Shaping a minibinder against Cas4

We begin with a helical minibinder of 64 residues, modelled against the CRISPR-associated exonuclease Cas4 from Archaeoglobi. Nothing here is measured in a lab: structures and outcomes alike come from computation.

The target sequence: MVMIDVSDVSQYLYCPRKIYFMKVMGLRILKPKMQMGKDIHEKIYSKLRRRKKIWRNNAEVLENVYLESERYGIRGFVDALIKYGEEIIPVDVKYTRFDDIFYNWKMQLVAYAVLVEENFKCVVKRVLVYLTETKEWKEIRIFPEDKKALKRIISKIEEIIAEEKCPRVVKSKKCGYCEVSKICH

The starting design: MSELIEEMIRKAEEAVENGEDPVEAAQKVLRELKKNGFSDIQIEKLAKTIMAILMEAARRRKQQ

Predicted starting complex, target first:
Amino acid sequence: MVMIDVSDVSQYLYCPRKIYFMKVMGLRILKPKMQMGKDIHEKIYSKLRRRKKIWRNNAEVLENVYLESERYGIRGFVDALIKYGEEIIPVDVKYTRFDDIFYNWKMQLVAYAVLVEENFKCVVKRVLVYLTETKEWKEIRIFPEDKKALKRIISKIEEIIAEEKCPRVVKSKKCGYCEVSKICH
Amino acid sequence: MSELIEEMIRKAEEAVENGEDPVEAAQKVLRELKKNGFSDIQIEKLAKTIMAILMEAARRRKQQ
């Protein structure tokens, strides 16, 4: 079975045809990457780590963590994980100016939550999101009904891939922002 | 430069230990970094570590 990338969840919710073009037809869409500042970052980060040791209950941050879940059939990179006692809090970094696509974004966060739960044998109650444009943090709570919705979305994505059939969609204003609009009818 | 960041974080830790919400405290630190000329990339890289430190401070307060 082919594992679904976490990004496929948000892409599907944006438009099911994006799954068809990306996964069935094999198109690649480049994503923004974080860059620069490694040397300055390392100096600051090393000093902060030393302060964490002084406090005895170290605040640990793991970055760019690759996780898989066979149970959900998904895989992906989580931008960061923060340890908070026995809780692990996933962190997602967003480079968006708009929050009107919040549902597809929330389901991506739910996918990160189940990845962490499966790999660390814990319960994820919340995810933290850093919005780079506004430099704000948001806390998003994760509920059991969100996980049920995620399973349904994953099943739909698996159906598109297995059937290799272009889904029927209604053209909308979102098509103006779509990376595959040039080849979509 | 690192001394400034350490002082900002120390003050935020004290605020959290005294009852401030760690998310709000983190946002204040990020605003101060911006005012002090740190780039968006520098702030982004620090944001996760700052949040982790302030969440730990909040956890320590709850254990008392």

The binder lays its second and third helices across the target's strands. From helix 2, Gln27 hydrogen bonds to the backbone of target Trp137, and Leu30 rests on target Tyr130. From helix 3, Asp40 forms a salt bridge with target Lys135, Glu44 hydrogen bonds to target Tyr95, and Met51 sits among the target's Ile82, Leu128 and Trp137.

Our first step changes binder Ser2 to Trp, Glu44 to Met and Lys48 to Trp, and the modelled interaction gets weaker. Ser2 has no regular partner, but Met44 cannot keep the hydrogen bond to target Tyr95, and Trp48 may crowd target Ala80. The variant cannot be placed reliably, so these are guesses. We keep the starting design.

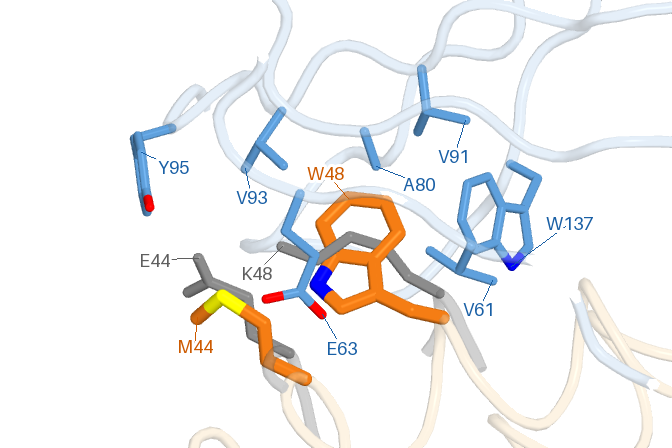
Binder Lys48 to Trp and Glu44 to Met near target Glu63, Ala80 and Tyr95, with old side chains gray, new ones orange and target residues blue. The close-ups each come from a single predicted structure, whose polar contacts are dashed; some don't hold up in repeat predictions, and the text doesn't count them.

Next, binder Ala52 to Ile underperforms in silico. This helix 3 alanine lies against target Ile82, and with isoleucine the binder's placement becomes uncertain. There may be too little room for a branched side chain, and the alanine stays.

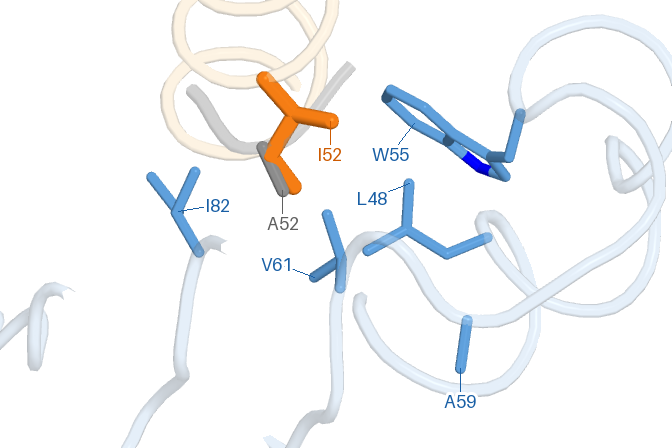
Binder Ala52 to Ile, with target Trp55, Val61 and Ile82.

Now we swap binder Leu30 to Thr, Thr49 to Leu and Met55 to Leu, a combination predicted to be advantageous. Thr30 trades contact with target Tyr130 for a hydrogen bond to the backbone of target Lys135. On helix 3, Thr49 only grazes target Val61, whereas Leu49 settles against target Leu48. Leu55 keeps target Tyr84 and adds Ile82. Better hydrophobic coverage plausibly helps, though no single swap can claim the credit. All three go forward.

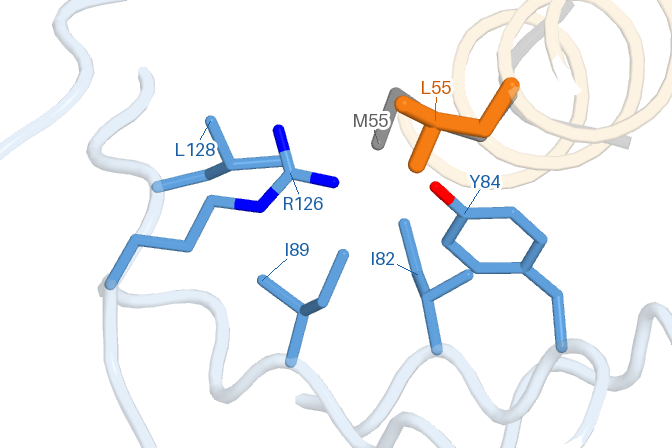
Binder Met55 to Leu, with target Ile82, Tyr84 and Ile89.

With binder Glu6 to Asp, Ile53 to Ala and Glu56 to Ile, the modelled interaction is weaker than in the best design so far. On helix 1, the shorter Asp6 loses a salt bridge to target Lys47. Ala53 gives up a faint contact with target Arg51, while Ile56 reaches target Tyr84 as well as Ala59. The losses may outweigh that addition, and we leave the set behind.

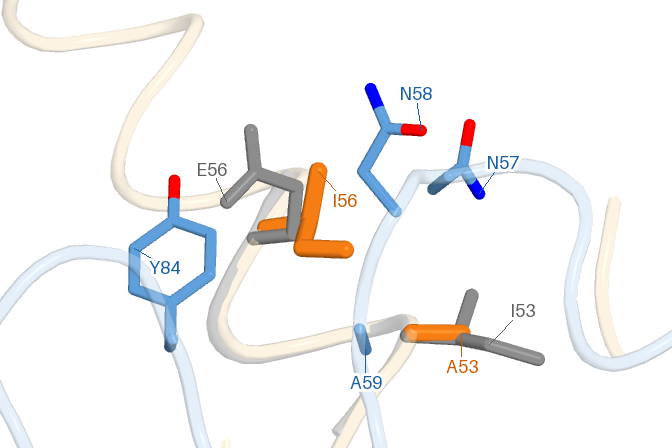
Binder Glu56 to Ile and Ile53 to Ala near target Asn57, Ala59 and Tyr84, with the old binder laid onto the new pose.

The next step takes binder Ile9 to Thr, Glu13 to Val and Leu55 to Ala, and is predicted to be severely damaging. The two helix 1 positions have little or no target contact at this stage, while Leu55 covers target Ile82 and Tyr84. Shrinking that leucine is the natural suspect, but we have no trustworthy arrangement to inspect and cannot separate the swaps. None is kept.

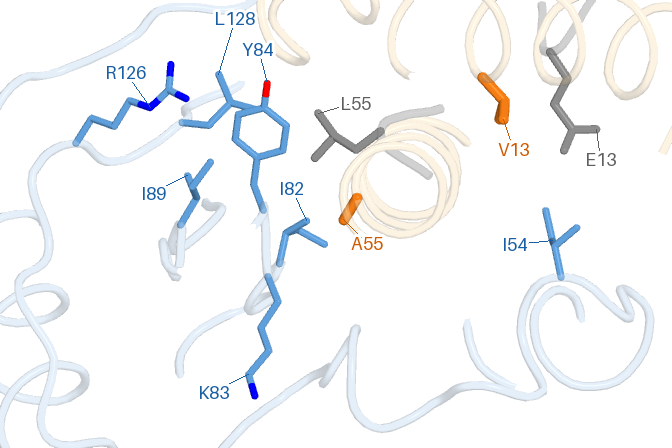
Binder Leu55 to Ala and Glu13 to Val, with target Ile54, Ile82 and Tyr84.

Changing binder Asp40 to Met makes the modelled interaction much weaker. The aspartate, near the start of helix 3, pairs with target Lys135. Uncharged methionine cannot make that salt bridge, and the binder no longer finds a convincing position. The charge pair therefore looks like an anchor, and we retain Asp40.

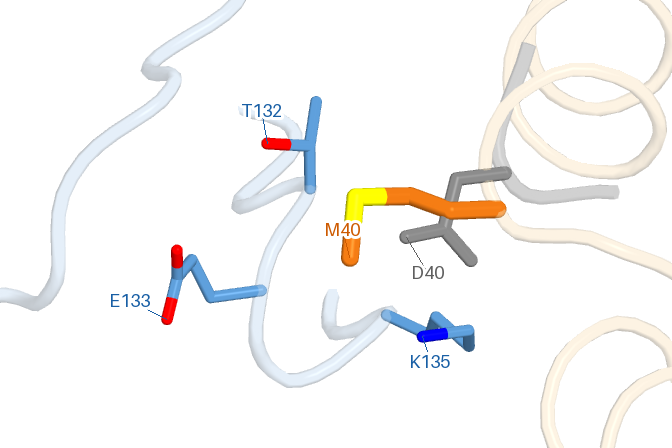
Binder Asp40 to Met, with target Thr132, Glu133 and Lys135.

Further along that helix, binder Met51 to Leu underperforms in silico. Both side chains meet target Ile82, Leu128 and Trp137, and binder Glu56 even picks up target Arg56, so the contacts do not explain the drop. Perhaps flexible methionine follows this surface more closely. It stays.

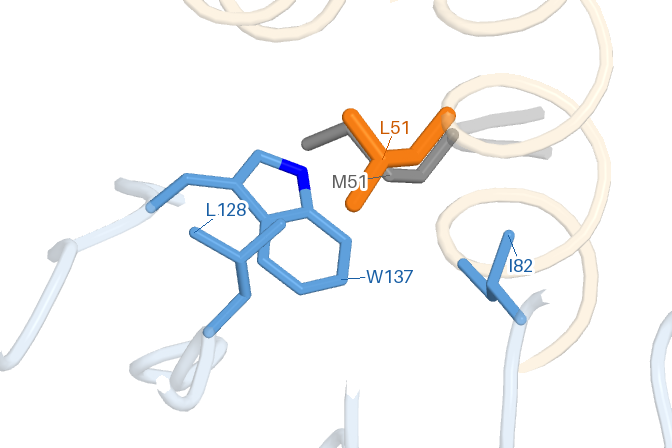
Binder Met51 to Leu among target Ile82, Leu128 and Trp137.

On helix 1 we swap binder Arg10 to Asp, and the modelled interaction gets stronger. The arginine has no lasting partner, whereas the aspartate forms a salt bridge with target Arg51. Offering a negative charge to this basic region probably helps, even though binder Gln27 and Glu44 lose their packing against target Trp137 and Tyr95, respectively. Asp10 joins the best design so far.

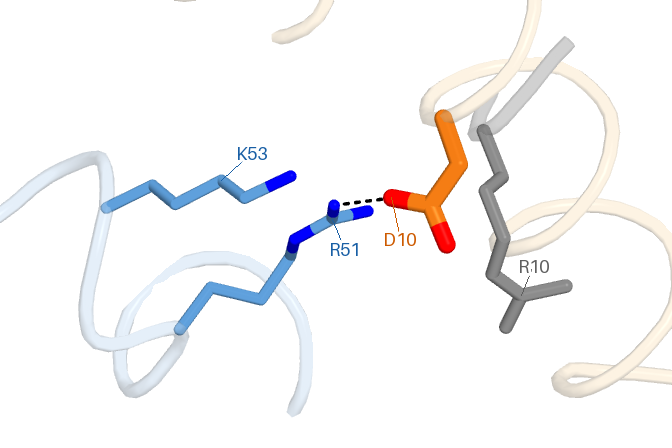
Binder Arg10 to Asp, with target Arg51 and Lys53.

Binder Thr30 to Ala is predicted to be tolerated, with no real change. Alanine loses the hydrogen bond to the backbone of target Lys135 and only brushes target Tyr130. Meanwhile binder Glu44 regains its packing with target Tyr95, and binder Glu56 leaves target Ala59. The threonine's hydrogen bond seems dispensable, but without a gain we keep Thr30.

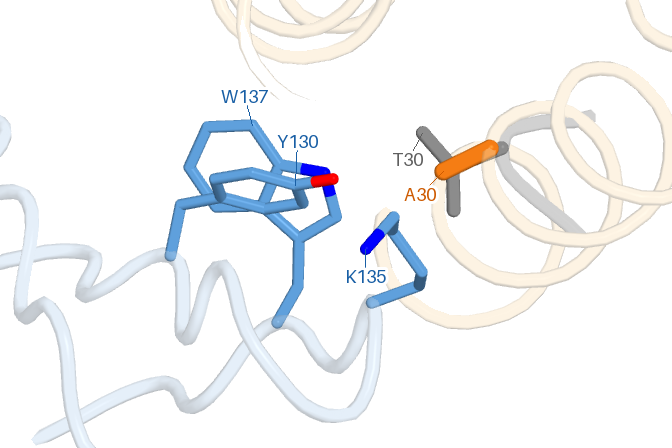
Binder Thr30 to Ala, with target Tyr130, Lys135 and Trp137.

One turn away, binder Gln27 to Thr outperforms the best design so far in silico. Either residue touches target Glu136 and hydrogen bonds to the backbone of target Trp137. The difference lies in the neighbors: binder Val23, Ala26 and Thr30 gain packing against target Lys138, Trp137 and Lys135, respectively. A shorter side chain may let helix 2 sit closer to the strand. We carry Thr27 forward.

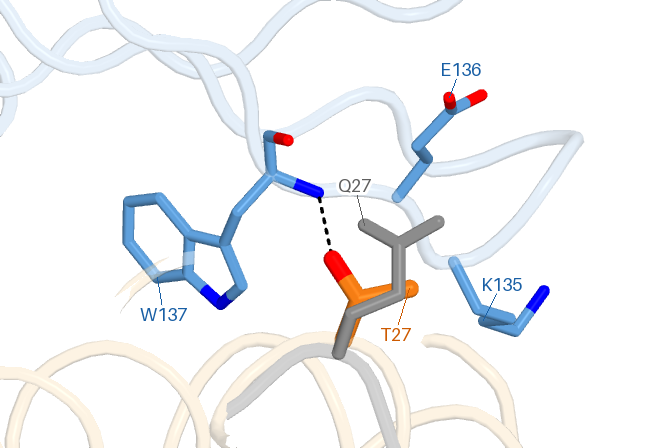
Binder Gln27 to Thr, with target Lys135, Glu136 and Trp137.

Then come binder Thr30 to Asp, Lys34 to Arg and Leu49 to Phe, which together weaken the modelled interaction. Asp30 hydrogen bonds to target Trp137 but lets go of Lys135, and Arg34 still holds a positive charge beside that target lysine. Phe49 meets target His41 and Val61, where leucine meets Tyr45 and Leu48. Packing also shifts elsewhere, with binder Val23 leaving target Lys138. The binder may be seated less comfortably, and we drop all three.

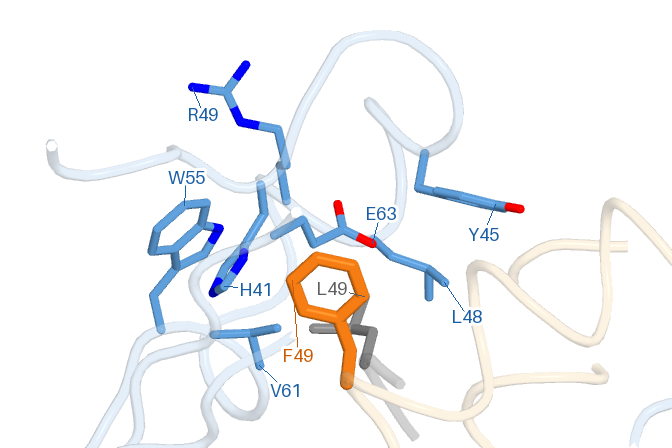
Binder Leu49 to Phe, with target His41, Tyr45, Leu48 and Val61.

Swapping binder Arg59 to Gln leaves the modelled interaction about the same. At this far end of helix 3, glutamine still lies against target Tyr84 and loses only target Gly85. The positive charge appears unnecessary, although Arg59 remains in the design.

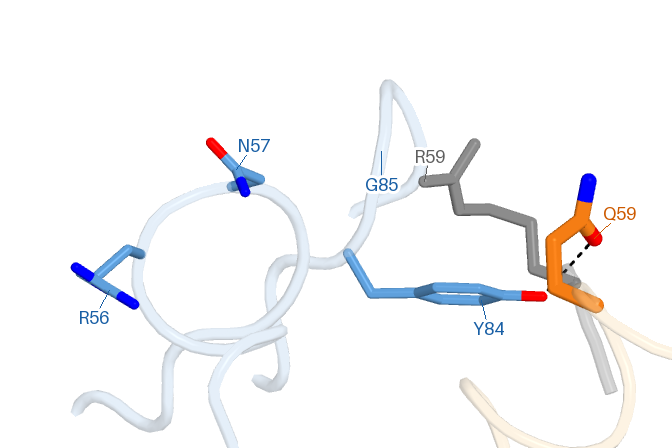
Binder Arg59 to Gln, with target Tyr84 and Gly85.

A step combining binder Ile5 to Thr, Glu6 to Leu and Ala26 to Leu underperforms badly in silico. Thr5 still meets target Ile44, though with a more polar side chain, and Leu6 finds target Leu48 in place of faint contacts with Lys47 and Arg51. Leu26 stays on target Trp137, but its bulk may displace helix 2. Consistent with that, binder Thr30 switches its hydrogen bond from target Lys135 to Trp137, and binder Ile43 loses the same lysine. The cause remains unresolved, and nothing goes forward.

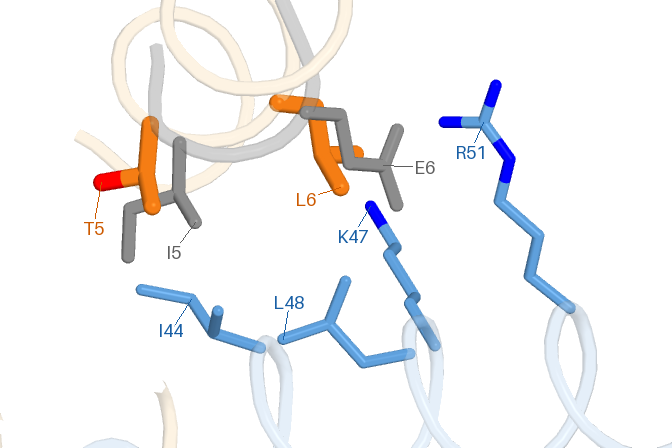
Binder Glu6 to Leu and Ile5 to Thr, with target Ile44, Lys47, Leu48 and Arg51.

When we take binder Thr27 to Trp, Lys45 to Val and Lys48 to Tyr, the modelled interaction gets far weaker. Trp27 loses the hydrogen bond to the backbone of target Trp137, and the lysines' salt bridges with target Glu63 vanish. Binder Arg31 also loses its polar links to target Thr134 and Glu136. Tyr48 spreads onto target Val61, Val91 and Val93, but that extra packing apparently cannot repay the combined losses. We discard these swaps.

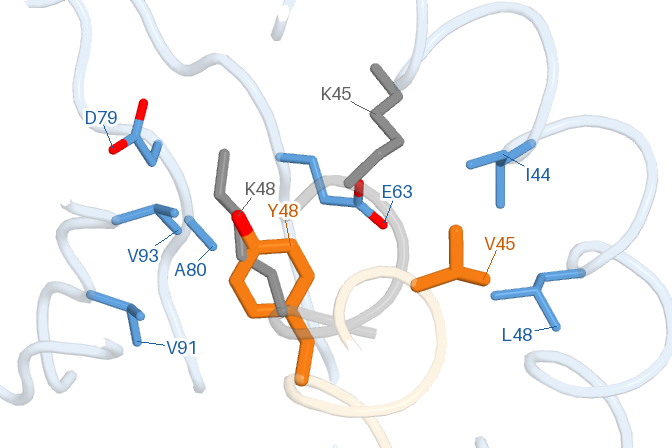
Binder Lys48 to Tyr and Lys45 to Val, with target Glu63, Ala80, Val91 and Val93.

Binder Ile9 to Glu comes out about level in silico. The isoleucine leans on target Leu48 and Arg51, while glutamate merely skims target Lys53. Binder Asp10 and Glu13 move their salt bridges from target Arg51 to Lys53, which suggests that helix 1 can compensate by changing partners. We stay with Ile9.

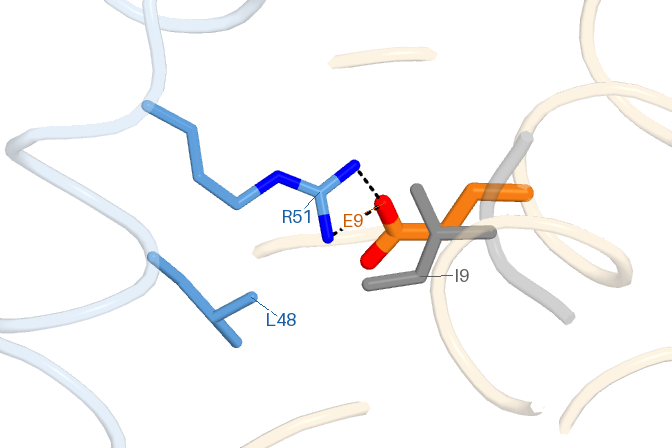
Binder Ile9 to Glu, with target Leu48 and Arg51.

Early in helix 3, binder Ile41 to Leu is predicted to be tolerated, without benefit. Contact with target Gln35 gives way to a glancing one with target Met36, and binder Leu55 gains target Ile89. The exact branching here seems to matter little, and Ile41 stays.

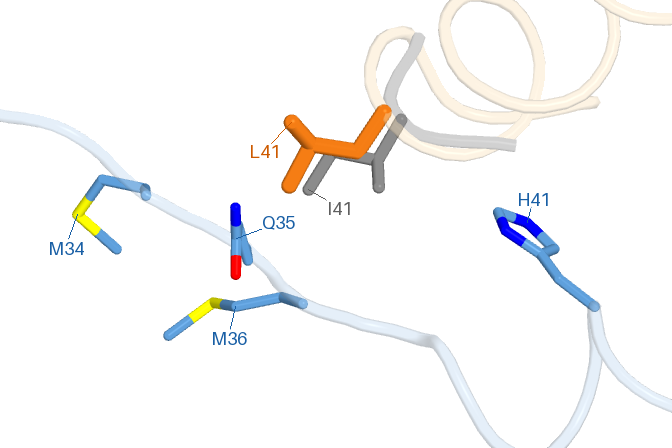
Binder Ile41 to Leu, with target Gln35 and Met36.

The overall best design thus carries Arg10 to Asp, Gln27 to Thr, Leu30 to Thr, Thr49 to Leu and Met55 to Leu. It far outperforms the start in silico, and its interface is predicted with confidence.

Its sequence: MSELIEEMIDKAEEAVENGEDPVEAATKVTRELKKNGFSDIQIEKLAKLIMAILLEAARRRKQQ

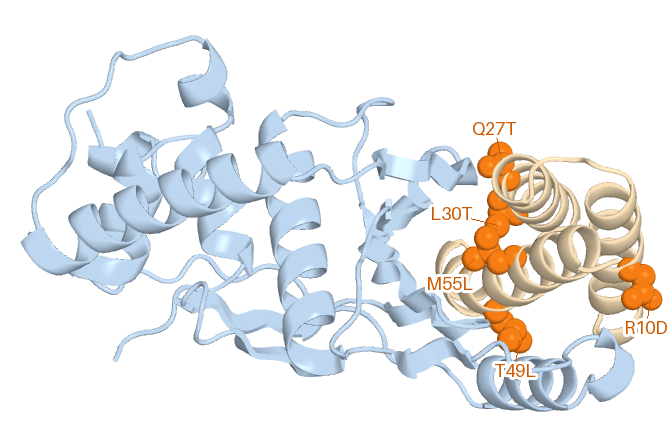
The whole final complex, with the target pale blue, the binder pale orange and side chains that differ from the start as orange spheres.

So what does this target want? The predictions favor a closely fitted hydrophobic face on binder helix 3: flexible Met51 against target Ile82, Leu128 and Trp137, with small Ala52 beside it. Leucines at binder positions 49 and 55 also look suitable, though they are tested only in groups. Around that face, the predictions favor complementary charges, with binder Asp40 at target Lys135, binder Asp10 at target Arg51 and, less certainly, binder Lys45 and Lys48 at target Glu63. On helix 2, they favor a short polar residue at position 27 that reaches the backbone of target Trp137.

Binder positions 9, 30, 41 and 59 each allow some variation in silico. The single swaps argue against losing the acid at binder position 40, or putting branched side chains at 51 and 52. The grouped swaps warn more tentatively against shrinking binder position 55, enlarging 26, or replacing the polar residues at 27 and 48 with large aromatic rings.